Nanobody replacements at the surface of HybE

The target is HybE, a [NiFe]-hydrogenase assembly chaperone from Sutterellaceae, and the binder is a 114-residue nanobody.

Target sequence: MAKTTSISDDEPIRFEKKPRQKVRIRVFKTSPQKYFEEGFRKIAATRMKGVPICNPRLTVSSVPFRRVDGQWVGGVVTPWSLLVIRACGNPETWTNIAETKIKGVELPGGEFSFMGVVDPELGVYQSCSLLSPTWEIGDQPTAEAVVQISLDTMLSPPDPNKKEPEPELGEPLTPQKPLSEIPEKMTRRQIVIRAVEAPDAGRR

Starting design: DVQLQESGGGLVQAGGSLRLSCAASGSLLIYPIVGWWRQAPGKEREFVARIRSDGSITLADSVKGRFTISIDSAENTLALQMNRLKPEDTAVYYCFAFREFVYWGQGTQVTVSS

Backbone model:
């Protein structure tokens, strides 16, 4: 490795085009909660172990998955992300999202952006990132509450009656970060940090 | 899975400079965090620099003032400008991207001679 290397950083890098492949969708007849919890625990112990993006105050956990229009939707806490996961329960009505593509998914609480994921441990699923990374979350109960509240909001129809405009008029519900081409935030009610849960500004 | 490929490593004398580049198979802009780690022989991999999607930058204390990290969105590359190199900067440098998980490049060797 002591070979002298040109200092040019302009050489083109070519990547193989991914071949078109059949996607095998795992179908869950019962709640996939344990499947995802165990899979994320393996990932936390292997390829995500010791990664400084991880919040050391958090461990993998989940909230109950619910059946929605034949599919499964549930929440997962990891040291690096708080997620809502959509997984196949009925293959006849499953709408696939290709790896790294984002589509809006209609849920009882509205339309939410999900990204298609293909993972060697977890297989094919769809994810909506609630918070990534998780540095502002101070403890496990707070992380689990954020996930549970977010999931409940996503799966509850909006009240059609008399919603006051902006129930917290001074609250900054608008995301402070510019949205990327792939939205990571969901609704104005969903504050990434939701300062009321007051996660400590943890170490980075 | 995003594929990451580093380039620009090599042999340089102490006090010199190198610019590392990391090309990605898909848009780097979809990743909340991208950055660089390095690993010296016989040592654990250590953090060097990162950029978050909001533009904020973090550098390891050992490289502050000497290294600069940037993204060229038009070329879809992540760069690490390394100035005033020291022998202790000798390592394999890895590009990384984080979204659902951390994805690593294969690494590029940087060797700084006395």
């Amino acid at each position: 490795m002591a070979k002298t290397t040109s200092i040019s950083d302009d050489e083109p890098i070519r990547f193989e085009k991914k071949p078109r492949q059949k996607v095998r969708i795992r179908v869950f007849k019962t709640s996939p909660q344990k499947y995802f919890e165990e899979g994320f625990r393996k990932i936390a112990a292997t390829r995500m172990k010791g990664v400084p993006i991880c919040n050391p105050r958090l461990t993998v956990s989940s909230v109950p998955f619910r059946r929605v229009d034949g599919q499964w939707v549930g929440g997962v806490v990891t040291p690096w992300s708080l997620l809502v996961i959509r997984a196949c329960g009925n293959p006849e009505t499953w709408t696939n999202i290709a790896e790294t593509k984002i589509k809006g998914v209609e849920l009882p609480g509205g339309e939410f952006s999900f990204m298609g994921v293909v993972d060697p441990e977890l297989g094919v699923y769809q994810s909506c990132s609630l918070l990534s990374p998780t540095w502002e979350i101070g403890d496990q109960p707070t992380a689990e509450a954020v996930v549970q509240i977010s999931l409940d909001t996503m799966l509850s129809p909006p009240d059609p009656n008399k919603k006051e405009p902006e129930p917290e008029l001074g609250e900054p519900l608008t995301p402070q970060k510019p949205l990327s081409e792939i939205p990571e935030k969901m609704t104005r009610r969903q504050i990434v940090i939701r300062a009321v849960e007051a996660p400590d500004a943890g170490r980075r | 899975d995003v594929q990451l490929q580093e380039s620009g490593g090599g042999l340089v004398q102490a006090g010199g400079s190198l610019r590392l580049s990391c090309a990605a198979s898909g848009s780097l802009l979809i990743y909340p965090i991208v950055g660089w780690w390095r690993q010296a022989p016989g040592k654990e991999r250590e953090f060097v620099a990162r950029i978050r999607s909001d533009g904020s930058i973090t550098l390891a204390d050992s490289v502050k003032g000497r290294f600069t990290i940037s993204i060229d969105s038009a070329e879809n590359t992540l760069a690490l400008q390394m100035n005033r190199l020291k022998p202790e900067d000798t390592a394999v440098y890895y590009c990384f991207a984080f979204r659902e998980f951390v994805y690593w490049g294969q690494g590029t060797q940087v060797t700084v001679s006395s």

Numbering runs sequentially along each chain, not by an antibody scheme. The binder's CDR3 lies across a largely hydrophobic target surface that includes Met48, Trp80 and Met115. CDR1 and CDR2 reach target Trp135, while the framework touches target Ile13, Phe15 and Pro52. All structures and binding outcomes here are computed, with no measurements behind them. Each variant alters the running best, initially the starting design.

1. Problem: Binder Leu29 has no steady contact, while Arg99 rests on target Met115 and forms a salt bridge with target Glu184. Do L29Y and R99K strengthen binding? Solution: No, predicted binding gets much weaker. The variant cannot be placed confidently. Lysine keeps the charge but may miss arginine's reach and flat packing surface, though either replacement could be responsible.

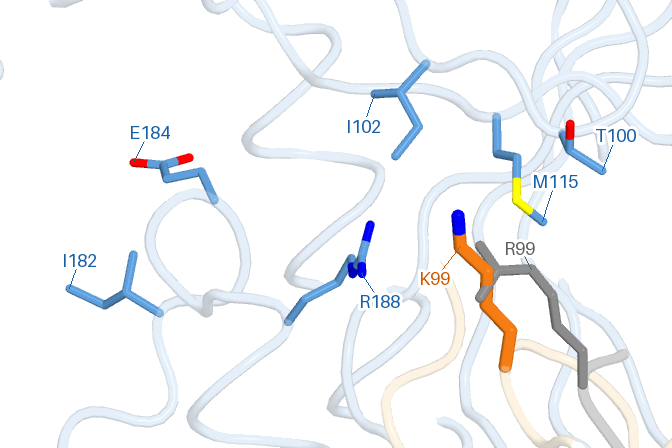
R99K near target Met115 and Glu184, with the old side chain gray, the new one orange and target residues blue. Dashes in these pictures mark polar contacts in a single prediction; a bond that most other predictions lack is treated as absent in the text.

2. Problem: Binder Thr58 makes no lasting contact; Glu100 packs against target Met115 and Val117 and makes a backbone hydrogen bond to target Trp80. State how T58Y with E100M alters the interaction. Solution: The predicted interaction is greatly diminished. No reliable pose emerges, so neither replacement can be singled out.

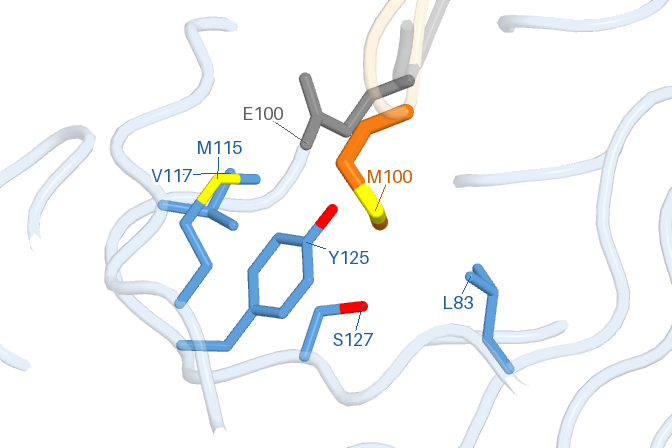
E100M near target Met115, Val117 and Tyr125.

3. Problem: Binder Ile30 touches target Ile182, and Phe98 sits against target Ile53, Trp80 and Pro133. If we introduce I30V and F98D, should we expect improvement? Solution: No, expect a steep decline. The pose is uncertain. Putting a charge among nonpolar groups is probably costly, although Val30 may contribute.

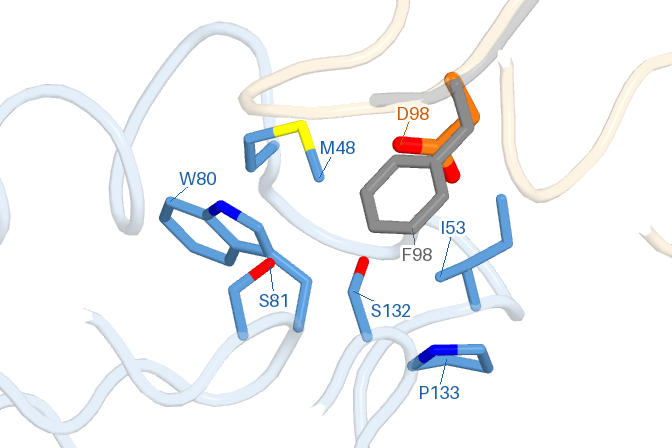
F98D near target Ile53, Trp80 and Pro133.

4. Problem: Binder Leu29, in CDR1, has no steady partner. Does L29Q strengthen binding? Solution: No, predicted binding stays about the same, and the starting design remains the running best. Gln29 also finds no partner, and a new hydrogen bond from binder Gln3 to the backbone of target Glu16 brings no evident benefit.

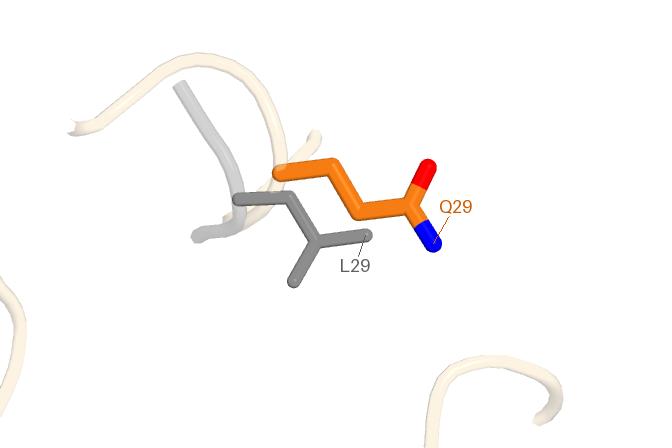
L29Q, with no target residue close enough to draw.

5. Problem: In the binder's CDR2, Arg50 leans on target Trp135 and Ser53 has no stable contact. State how R50P with S53T alters the interaction. Solution: The predicted interaction is enhanced, and both are carried forward. Neither new residue holds the target, but the pose shifts: binder Arg45 and Phe47 meet target Pro52, Gln3 bonds to target Glu16, and Glu100 leaves target Met115. Removing the long arginine may let the framework settle closer.

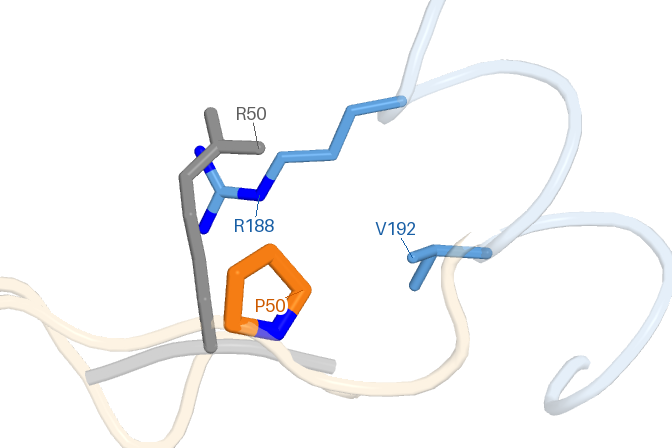
R50P near target Arg188 and Val192.

6. Problem: Binder Pro50 has no steady contact, and Arg52 grazes target Ser132 and Pro133. If we introduce P50R and R52D, should we expect improvement? Solution: No, expect a decline. Arg50 regains target Trp135 and Asp52 finds no partner. In the shifted pose, binder Phe47 loses target Ile53 and Trp135, and Arg45 loses target Pro52. Arg50 may compete with framework packing, though Asp52 could share the blame.

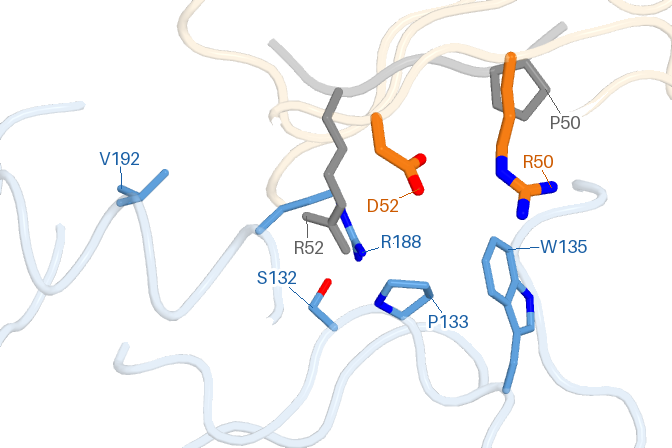
P50R and R52D near target Ser132, Pro133 and Trp135.

7. Problem: Binder Tyr31 makes no lasting contact. Does Y31S strengthen binding? Solution: Yes, it strengthens predicted binding and joins the running best. Ser31 is equally unengaged, and as the pose shifts, binder Gln3 loses target Glu16 and Arg99 loses target Met115. These contacts do not explain the gain.

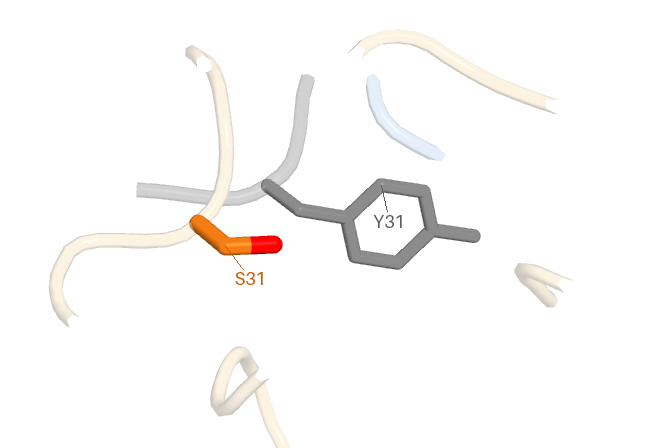
Y31S, with no target residue within drawing range.

8. Problem: Binder Phe101 nestles among target Phe40, Ile43, Met48, Trp80 and Asp119. State how F101Y alters the interaction. Solution: The predicted interaction is greatly diminished. In a different pose, Tyr101 hydrogen-bonds to target Tyr125 but loses target Met48. This mostly nonpolar pocket apparently accommodates a hydroxyl poorly, even with a partner available.

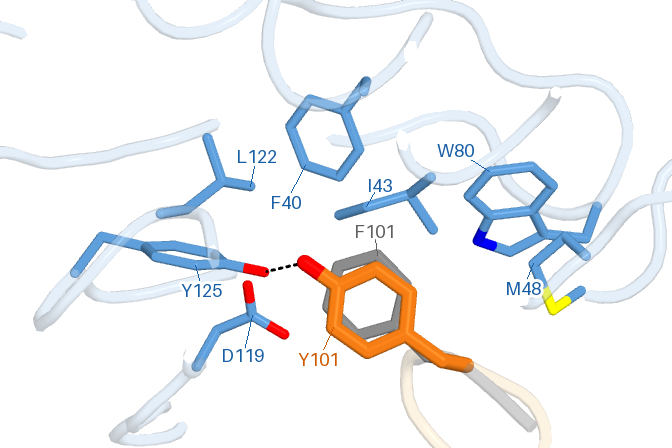
F101Y among target Phe40, Ile43, Met48, Trp80, Asp119 and Tyr125.

9. Problem: Binder Arg52 now only brushes target Leu179. If we introduce R52E, should we expect improvement? Solution: No, expect no meaningful change; Arg52 stays. Glu52 skims target Trp135, while a shift lets binder Ile33 pack against that ring and Arg45 hydrogen-bond to the backbone of target Lys49. Position 52 seems too peripheral for its charge to matter much.

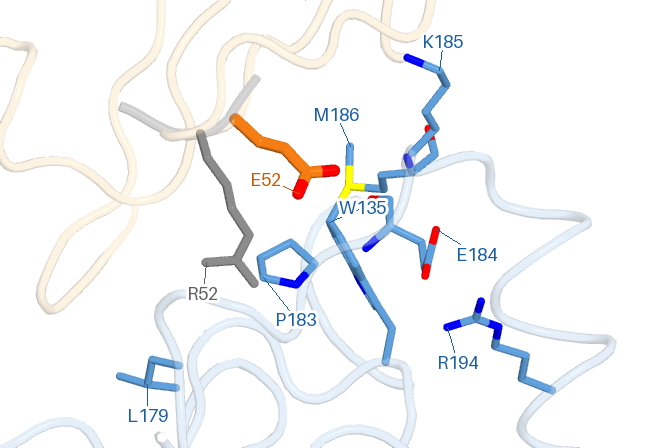
R52E near target Trp135 and Leu179.

10. Problem: Binder Pro32 has no steady partner. Does P32Y strengthen binding? Solution: No, predicted binding gets much weaker. Tyr32 finds no partner either. With the pose shifted, binder Arg99 regains target Met115, but Ile30 loses target Thr100 and Glu100 loses target Tyr125. In this sequence, CDR1 may fail to position the ring usefully.

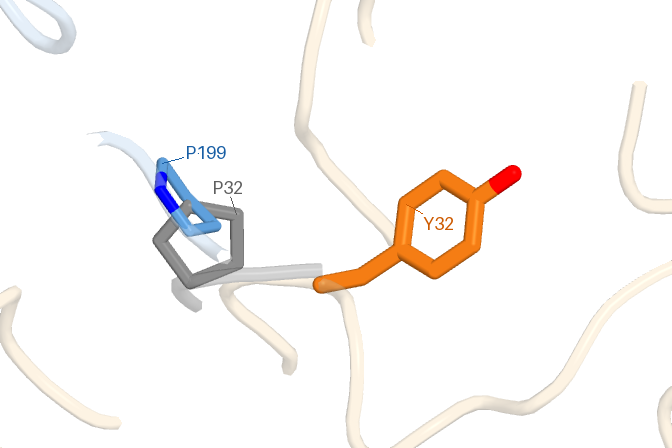
P32Y near target Pro199.

11. Problem: Binder Thr58 is unengaged, while Phe98 contacts target Ile53, Trp80, Ser132 and Pro133. State how T58V with F98I alters the interaction. Solution: The predicted interaction is greatly diminished. No dependable pose is found. Isoleucine is hydrophobic but probably cannot cover the ring's footprint, although Val58 is not tested separately.

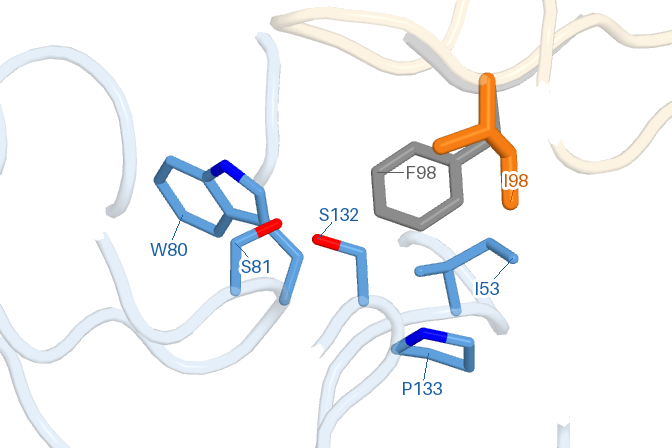
F98I near target Ile53, Trp80, Ser132 and Pro133.

12. Problem: Binder Asp54 makes no stable contact. If we introduce D54Y, should we expect improvement? Solution: No, expect no meaningful change; Asp54 stays. The pose shifts and Tyr54 just reaches target Gln190, probably too glancing a contact to help.

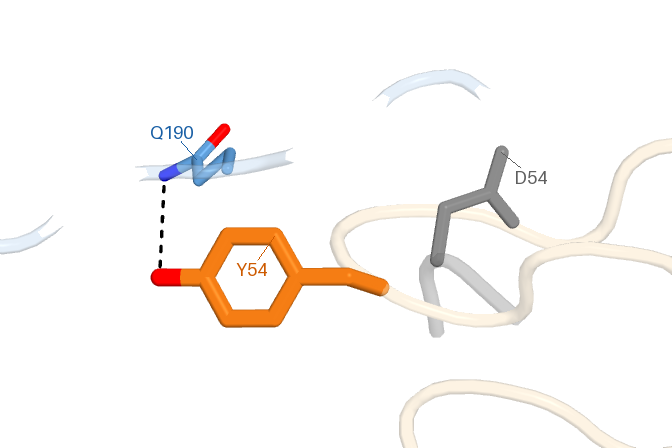
D54Y near target Gln190.

13. Problem: Neither Leu29 nor Pro32 of the binder holds the target. Do L29Q and P32Y together strengthen binding? Solution: Yes, they strengthen predicted binding, and both are carried forward. The pose shifts and Tyr32 lies against target Ser129 and Ser132, while Gln29 still has no partner. Since P32Y alone does badly on the same background, Gln29 may help the loop present the ring.

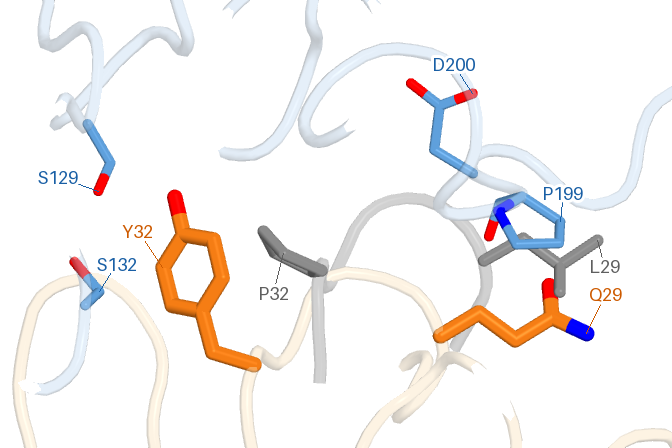
L29Q and P32Y, with target Ser129, Ser132, Pro199 and Asp200.

14. Problem: Binder Phe96 grazes target Ile53, and Phe101 fills the pocket beside target Phe40 and Trp80. State how F96I with F101G alters the interaction. Solution: The predicted interaction is greatly diminished. The binder's placement is uncertain. Glycine would empty the pocket and loosen CDR3, a likely cause, though Ile96 may add to it.

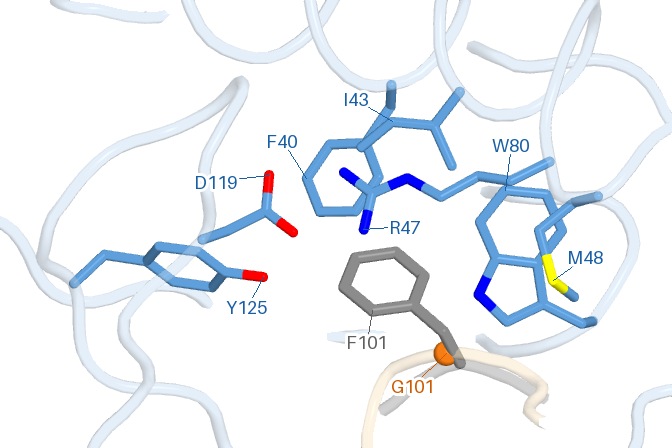
F101G near target Phe40, Ile43, Met48 and Trp80.

15. Problem: Binder Phe98 and Phe101 both pack against target Trp80 and the nonpolar groups around it. If we introduce F98Y and F101Y, should we expect improvement? Solution: No, expect a steep decline. In a shifted pose, Tyr98 hydrogen-bonds to target Ser81 but loses target Ile53 and Pro133; Tyr101 bonds to target Asp119 but loses target Phe40. The polar bonds apparently cannot repay the lost packing, and F101Y alone may account for the drop.

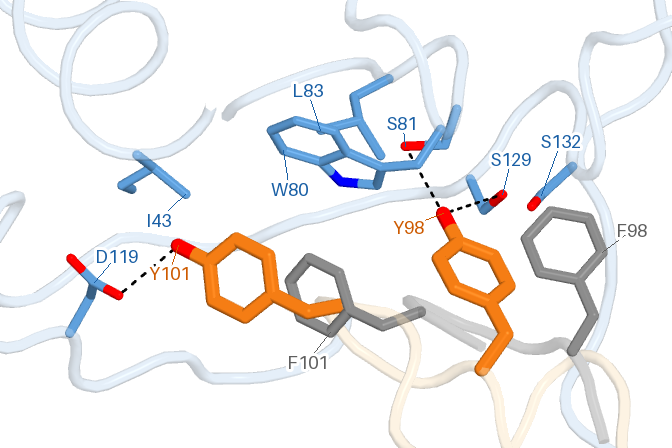
F98Y and F101Y near target Trp80, Ser81 and Asp119.

16. Problem: Binder Tyr32 rests on target Ser129 and Ser132, and Ile33 on target Pro133 and Trp135. Do Y32I and I33Y strengthen binding? Solution: No, predicted binding gets weaker. The pose shifts, leaving Ile32 with only target Ser132 and Tyr33 with only target Pro133, although binder Arg45 gains a hydrogen bond to the backbone of target Lys49. The swapped shapes seem to fit less well.

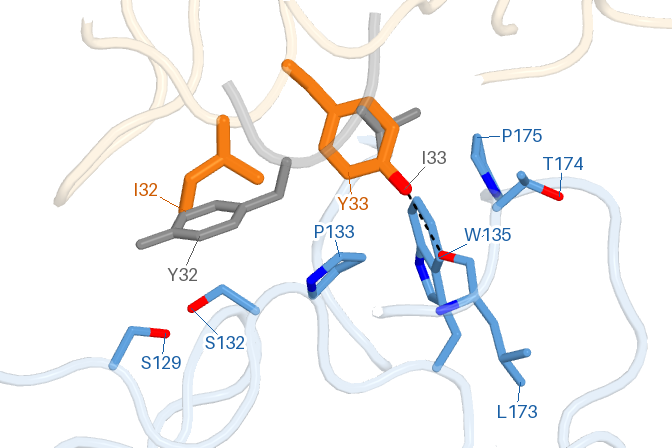
Y32I and I33Y near target Ser129, Ser132, Pro133 and Trp135.

The overall best is variant 13, carrying L29Q, Y31S, P32Y, R50P and S53T. It has a confidently modelled interface and is predicted to bind far better than the starting design.

Final design: DVQLQESGGGLVQAGGSLRLSCAASGSLQISYIVGWWRQAPGKEREFVAPIRTDGSITLADSVKGRFTISIDSAENTLALQMNRLKPEDTAVYYCFAFREFVYWGQGTQVTVSS

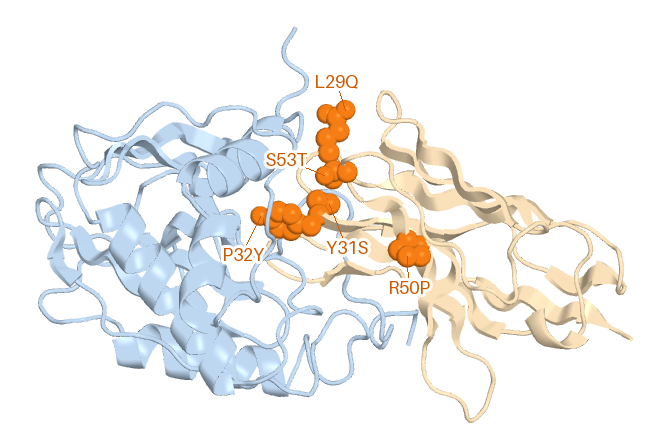
The final complex, with the target pale blue, the binder pale orange and side chains that differ from the start as orange spheres.

Against this target, the predictions favor hydrophobic packing centered on CDR3. Keep binder Phe101 in the pocket of target Phe40, Ile43, Met48 and Trp80, and Phe98 against target Ile53, Trp80 and Pro133. Between them, keep Glu100, with its backbone bond to target Trp80. The evidence for positions 98 and 100 comes only from paired replacements.

Around that core, binder Trp37, Arg45, Phe47, Val102 and Trp104 supply mostly nonpolar cover for the target's Val51 to Ile53 loop. The predictions also favor Pro50 with Thr53 in CDR2, and in CDR1 a small Ser31, an aliphatic Ile33, and an aromatic Tyr32 accompanied by Gln29. Binder positions 52 and 54 appear to offer little. Avoid shrinking, charging or adding hydroxyls to the two central phenylalanines, since even new hydrogen bonds there come with weaker predicted binding.